Researcher: A glutamate in one loop of the target, large ribosomal subunit protein bL27, is met by both chains of this antibody Fv.

The target sequence is: MKLYGGQAAIAGNIIVRQRGTKFWPGEGVGMGKDHTIFATTDGAVKFHKGLKNRTFISVLPVAEAAE

The starting design is: VH: QVQLVQSGAEVKKPGASVKVSCKASGYNFLRYLINWMRQAPGQGLEWMGWIFPKIGMTTYADKFQGRVTFTLDTSISTAYMELSRLRSDDTAVYYCASESYLYGTAIIAYWGQGTLVTVSS VL: DVVMTQSPLSLPVTLGQPASISCRSSQFLVFIEGKNKLHWYLQKPGQSPQLLIYLASNRFSGVPDRFSGSGSGTDFTLKISRVEAEDVGVYYCMQNVEPPYTFGQGTKLEIK

Backbone model:
């Protein structure tokens, strides 16, 4: 695991390689059959809890001109 | 406009394999997940898994693990689904669909026309 | 797996009358930022599914405003204010909170 919450990702970036399903794919994120978690869109990485108290990883687009 | 055009209907015998193609146009093929679903006659929709064309990563639903393979030919913007060791209950219409990040969420918005695969002895 | 349960499974409706379809999930579909990851599709006879409503309540592009979605958590509803002949088909709810993505059994809307 090489990424932290708030870091930027681009589509295709590998976020986590894992042996099981410690992390699950959220918004803008996919998972491979080897459970590798990867970005499917550009944005900031966020770790959060979801279904079954699992930890999900999402990639959320960041507004370039944020207020 | 986004289009997904699938290969034609197939008739197979039990034990054979089938490979369905899904040619994409009107968007950047590499940037969106391709999902595969199927629908047995008179039945609902069943998710089979996805492939991400940019990096070739796949996930298969547990039910199909070991029998299904998703592949790509990125030079012609085409995804493939191959299902092996066919049995009669694999008779279904098979769909590809693109999943993209729109309106603040990942959604499956665009579907191929479907491919009927009939498995009969 | 998240189980999606629709009711009714068969819905005969008189033209011009309202229709209502229920979808219940076995688990909460509320996700990051309060979004309900529940979507509605229509499969017209002989066609592939088409997206109608995303995130429980938002109409997809080109969908008439007689279609509306509501609900949150585990209970969701699709309503058609005045059924037209072109609305015939099977309606599915679908969740994409987690793989495997799952669909309801479908509700077949017919004109009686």
């Amino acid at each position: 695991m090489k990424l932290y919450g708030g870091q930027a990702a681009i589509a295709g970036n590998i976020i986590v390689r894992q042996r099981g399903t410690k992390f699950w794919p959220g918004e803008g994120v996919g998972m491979g059959k080897d459970h590798t978690i990867f970005a499917t869109t550009d944005g900031a990485v966020k770790f959060h809890k979801g279904l079954k108290n699992r930890t999900f990883i999402s990639v959320l687009p960041v507004a370039e001109a944020a207020e | 406009q986004v289009q997904l055009v699938q290969s034609g209907a197939e008739v197979k015998k039990p034990g054979a394999s089938v490979k369905v193609s899904c040619k994409a146009s009107g968007y950047n093929f590499l940037r969106y997940l391709i999902n595969w679903m199927r629908q047995a006659p008179g039945q609902g929709l069943e998710w089979m898994g996805w492939i991400f064309p940019k990096i070739g990563m796949t996930t298969y639903a547990d039910k199909f693990q070991g029998r299904v393979t998703f592949t790509l030919d990125t030079s012609i913007s085409t995804a493939y689904m191959e299902l092996s060791r066919l049995r009669s209950d694999d008779t279904a219409v098979y769909y590809c669909a693109s999943e993209s990040y729109l309106y603040g969420t990942a959604i499956i918005a665009y579907w191929g026309q479907g491919t009927l695969v009939t498995v009969s002895s | 797996d998240v189980v999606m349960t629709q009711s009714p499974l068969s819905l005969p409706v008189t033209l011009g009358q309202p229709a209502s379809i229920s979808c219940r999930s076995s688990q909460f579909l509320v996700f990051i930022e309060g979004k309900n990851k529940l979507h509605w599709y229509l499969q017209k006879p002989g066609q592939s599914p088409q997206l109608l409503i995303y995130l429980a309540s938002n109409r997809f592009s080109g969908v008439p405003d007689r279609f509306s979605g509501s609900g949150s958590g585990t209970d969701f509803t699709l309503k058609i204010s005045r059924v037209e002949a072109e609305d015939v088909g099977v309606y599915y709810c679908m969740q994409n909170v987690e793989p495997p993505y799952t669909f309801g059994q479908g509700t077949k809307l017919e004109i009686k």

How does the antibody sit around that glutamate?

Modeller: All structures and outcomes here are computed predictions, with no assay behind them. Numbering runs sequentially along each chain. HC and LC mark the antibody's heavy and light chains, and residues without either label are the target's.

The glutamate is Glu27. It forms a salt bridge with LC Lys37 and hydrogen bonds with HC Thr105 and the backbone of HC Ala106. CDR-H2 covers the surface around Phe38, while the light chain reaches His48, Leu51 and Phe56. Each design is compared with the reference, meaning the best so far, which is initially this one.

Researcher: What does LC Phe31Tyr do in CDR-L1?

Modeller: It is predicted to diminish binding. The phenylalanine lies against Gly26, Glu27, His48 and Phe56. Tyrosine adds only a hydroxyl, which needs room and a polar partner, but this design cannot be placed reliably on the target, so the cause stays open.

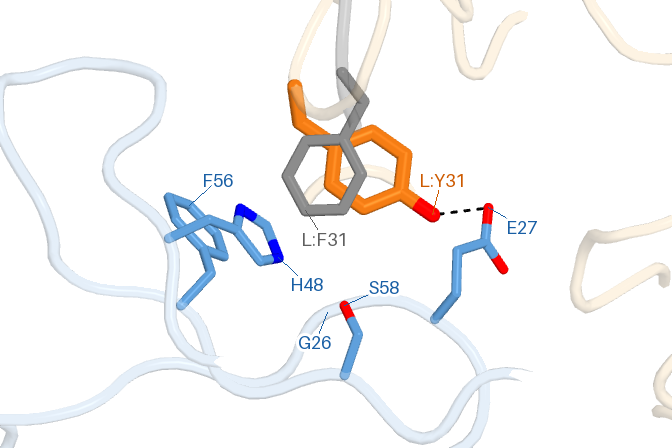
LC Phe31Tyr, with the old side chain in gray, the new one in orange, and target Gly26, Glu27, His48, Phe56 and Ser58 in blue. Each close-up shows one of several predicted models, with close polar atoms joined by dashes; the text follows the consensus of the predictions, so the two can differ.

Researcher: And LC Glu98Trp, in CDR-L3?

Modeller: That design is less likely to bind, by the model. The glutamate forms salt bridges with Lys52 and Arg54 and rests against Leu51 and Phe56. No dependable structure emerges with tryptophan, though trading a matched negative charge for a bulky neutral ring is a plausible cost.

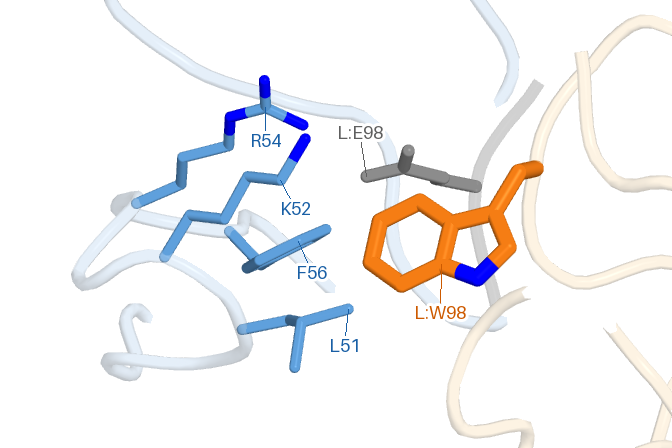
LC Glu98Trp beside target Leu51, Lys52, Arg54 and Phe56.

Researcher: What about HC Thr105Pro, in CDR-H3?

Modeller: The swap is predicted to be deleterious. Threonine hydrogen-bonds to Glu27, whereas proline has no hydrogen to donate and restricts the backbone. Either could matter, but the modelled complex is too uncertain to tell.

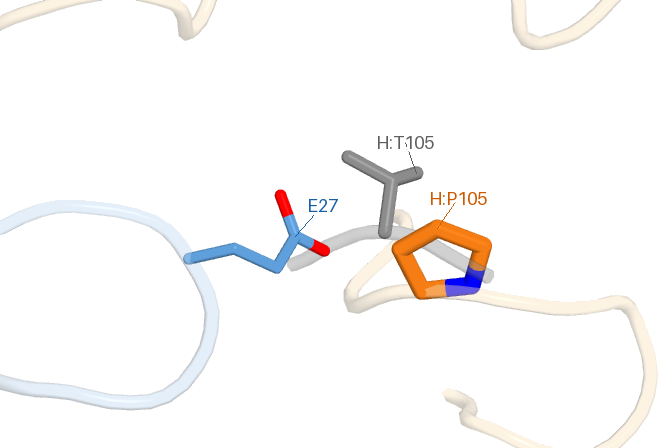
HC Thr105Pro with target Glu27.

Researcher: How does HC Arg31Met fare in CDR-H1?

Modeller: It is predicted to be neutral, so arginine stays. The salt bridge to Asp42 goes, and methionine leans on Ala11 instead. The new nonpolar contact may roughly repay the lost charge pair.

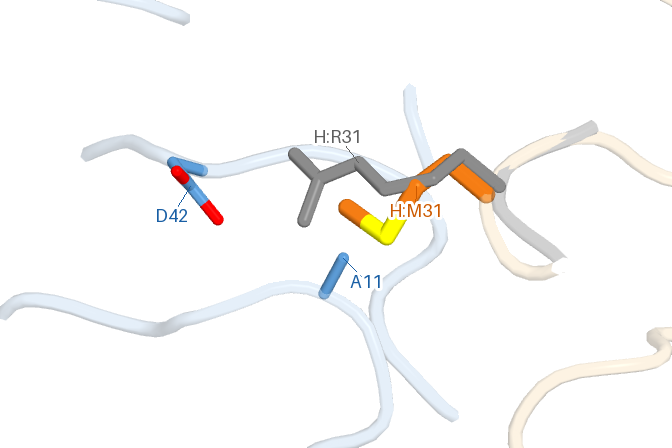
HC Arg31Met near target Ala11 and Asp42.

Researcher: And next door, HC Tyr32His?

Modeller: This design is expected to be a stronger binder and becomes the reference. Neither ring keeps a steady hold on the target, so direct contacts don't explain the gain. Elsewhere, HC Phe52 now reaches Ala11, which may reflect a shift in how the neighbouring loops sit.

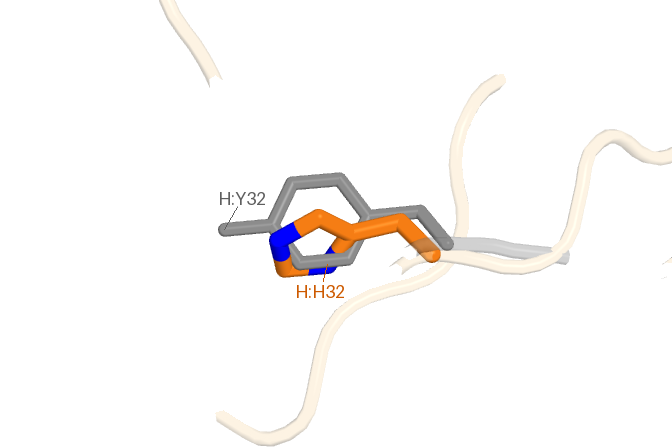
HC Tyr32His, with no target residue near enough to be drawn.

Researcher: With that histidine in place, what does LC Phe31Ile do?

Modeller: It is predicted to boost binding and is carried forward. Isoleucine keeps Gly26 and Phe56 but lets go of Glu27 and His48. HC Phe52 gains Gly12, while LC Ile32 leaves Lys46, and HC Trp50 and HC Thr58 lose hydrogen bonds to the target backbone. A smaller aliphatic side chain may fit this spot more comfortably than a ring, although the contacts alone don't account for the result.

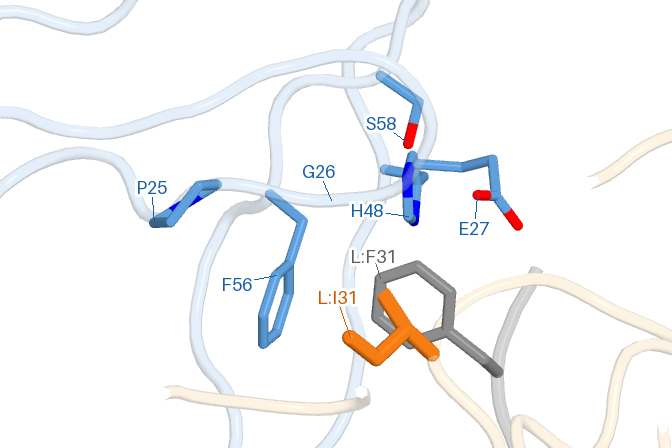
LC Phe31Ile among target residues including Gly26, Glu27, His48 and Phe56.

Researcher: What happens with LC Ile31Tyr from there?

Modeller: A weaker binder is expected, and isoleucine stays. Tyrosine regains Glu27 and His48 and hydrogen-bonds to Ser58 and the Glu27 backbone. The HC Trp50 and HC Thr58 bonds return too, though HC Phe52 loses Gly12 and HC Tyr101 loses Glu27. Tyrosine thus trails both phenylalanine and isoleucine, perhaps because its bulk and the removal of water from its hydroxyl cost more than the bonds repay.

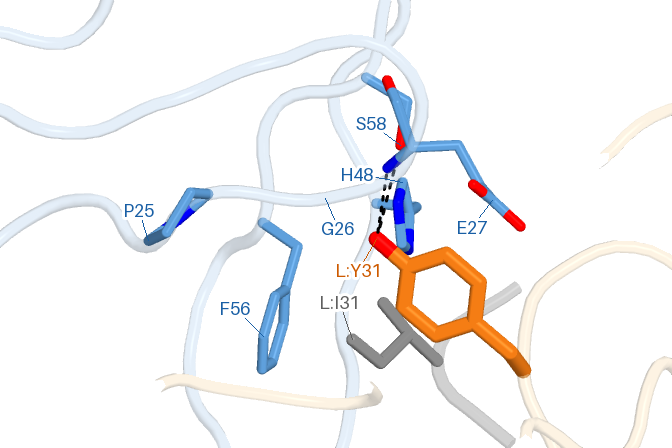
LC Ile31Tyr with target residues including Glu27, His48, Phe56 and Ser58.

Researcher: Over in CDR-H2, what about HC Thr59Ile?

Modeller: That swap is predicted to be harmful. Threonine hydrogen-bonds to the backbone of target Met31, which isoleucine only grazes. Packing also slips elsewhere: HC Phe52 from Gly12, HC Met57 from Thr36 and HC Tyr101 from Glu27, although LC Ile32 recovers Lys46.

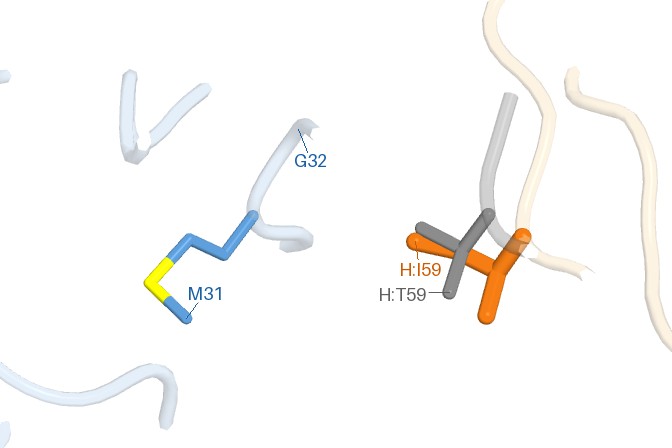
HC Thr59Ile next to target Met31 and Gly32.

Researcher: And HC Thr59Met?

Modeller: It is predicted to be harmless, but no improvement. Methionine also gives up the hydrogen bond and merely brushes target Met31, yet the surrounding contacts hold. Its flexible, unbranched chain may be easier to accommodate than isoleucine.

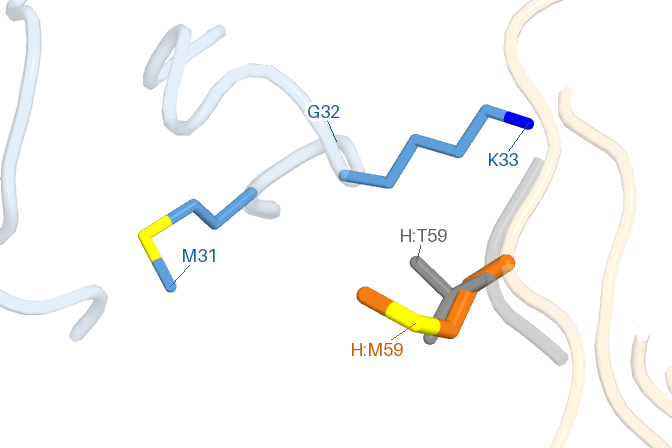
HC Thr59Met alongside target Met31, Gly32 and Lys33.

Researcher: What does HC Thr59Ala give?

Modeller: The design is about as likely to bind as the reference, by the model, and threonine is retained. Alanine makes no lasting contact with the target, so the hydrogen bond looks dispensable. That suggests isoleucine's penalty comes from its larger branched shape.

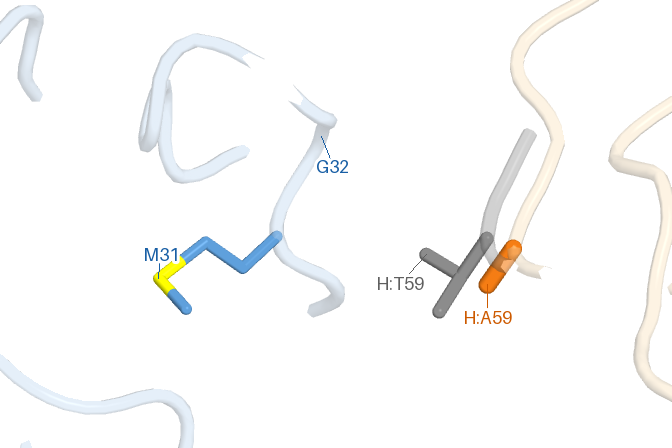
HC Thr59Ala with target Met31 and Gly32.

Researcher: Back in CDR-H3, how about HC Tyr101Arg?

Modeller: Binding is predicted to diminish. In the reference, tyrosine spreads across Glu27, Gly28, Thr41 and Pro61 and hydrogen-bonds to Glu64. Arginine engages only Thr41, by packing and hydrogen bonding, and the HC Ala106 bond to Glu27 disappears along with some CDR-H2 packing. Despite the acidic neighbours, this position seems to need a broad ring more than a positive charge.

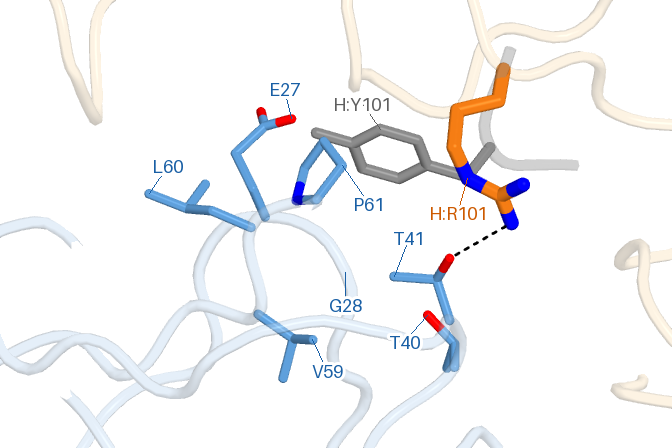
HC Tyr101Arg amid target residues including Glu27, Gly28, Thr41 and Pro61.

Researcher: What is the effect of HC Thr58Tyr in CDR-H2?

Modeller: The prediction is neutral, and the reference stands. Threonine only skims Gly32 and Lys33. With tyrosine, a hydrogen bond to Lys33 forms, but it joins backbone to backbone, so the ring itself appears to add little.

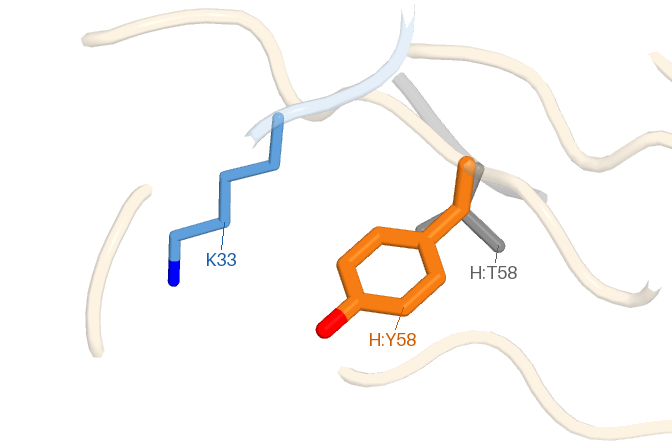
HC Thr58Tyr beside target Lys33.

Researcher: And HC Ala106Glu, in CDR-H3?

Modeller: By the model, this design is less likely to bind. Alanine's backbone hydrogen-bonds to Glu27. Glutamate bonds instead to the backbone of Gly28 and Val29, and brings its negative charge close to Glu27. Repulsion and the lost bond probably outweigh the additions.

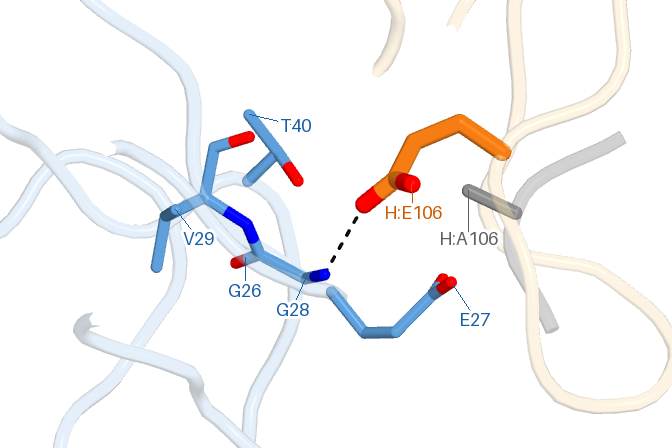
HC Ala106Glu near target residues including Glu27, Gly28 and Val29.

Researcher: How does HC Thr105Phe compare?

Modeller: Predicted binding is about unchanged, so the swap is not kept. The ring lies against Glu27 in place of threonine's hydrogen bond. CDR-L1 picks up Lys46 and Leu60, while CDR-H2 loses Gly12, Thr36 and its bond to target Met31. These shifts may cancel out.

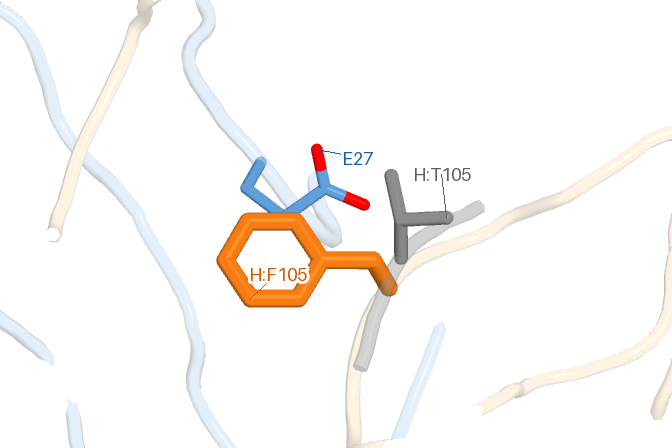
HC Thr105Phe next to target Glu27.

Researcher: And HC Thr105Arg?

Modeller: It is predicted to be beneficial, and this design becomes the reference. Like phenylalanine, arginine trades the hydrogen bond for packing against Glu27, but its tip also forms a salt bridge with Glu64. Since phenylalanine is neutral, that charge pair is the likely advantage. LC Ile31 also gains Glu27, LC Ile32 meets Lys46, and LC Glu33 forms a salt bridge with that lysine. Meanwhile HC Phe52 loses Phe38, HC Met57 loses Thr36, and HC Thr59 loses its hydrogen bond.

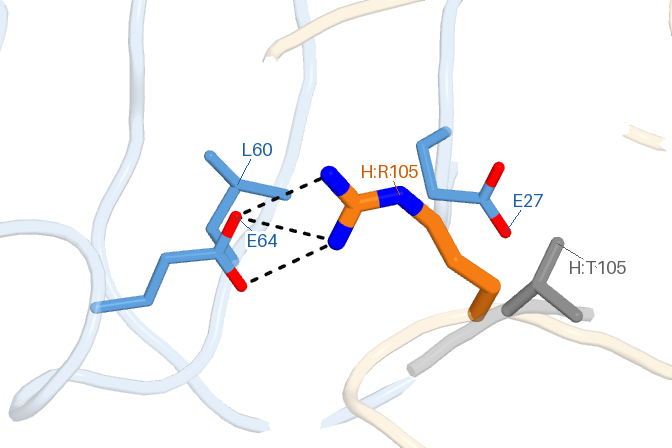
HC Thr105Arg with target Glu27, Leu60 and Glu64.

Researcher: Which design ranks highest overall?

Modeller: The one combining HC Tyr32His, LC Phe31Ile and HC Thr105Arg. It is expected to be a far stronger binder than the start, though confidence in its modelled interface is moderate.

Its sequence is: VH: QVQLVQSGAEVKKPGASVKVSCKASGYNFLRHLINWMRQAPGQGLEWMGWIFPKIGMTTYADKFQGRVTFTLDTSISTAYMELSRLRSDDTAVYYCASESYLYGRAIIAYWGQGTLVTVSS VL: DVVMTQSPLSLPVTLGQPASISCRSSQFLVIIEGKNKLHWYLQKPGQSPQLLIYLASNRFSGVPDRFSGSGSGTDFTLKISRVEAEDVGVYYCMQNVEPPYTFGQGTKLEIK

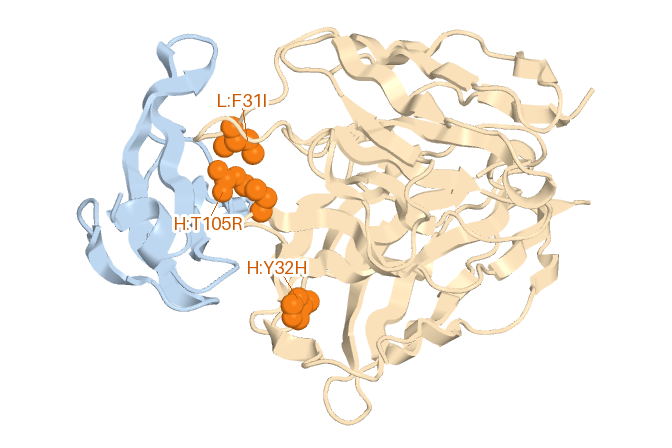
The whole final complex, with the target in pale blue, the binder in pale orange, and side chains that differ from the start as orange spheres.

Researcher: So what does this target want from a binder?

Modeller: The predictions favor surrounding Glu27 with a positive charge at LC Lys37, a backbone hydrogen bond from the small HC Ala106, and a long basic side chain at HC Arg105 that reaches Glu64. They prefer a ring at HC Tyr101, over Gly28 and Thr41, and a compact aliphatic residue at LC Ile31, against Gly26. HC His32 is favored, apparently indirectly. Glutamate is preferred to tryptophan at LC position 98, though its starting salt bridges are absent from the final interface.

Hydrophobic side chains at HC Leu33, HC Trp50, HC Phe52, HC Ile55 and HC Met57 cover the surface around Gly30, Phe38 and Thr40, although no swap tests them. There is some latitude at HC positions 31, 58 and 59.

The predictions disfavor an acid at HC 106, proline at HC 105, arginine at HC 101, isoleucine at HC 59 and tyrosine at LC 31. Extra hydrogen bonds alone are a poor guide here, and shape and well-placed charge seem to matter more.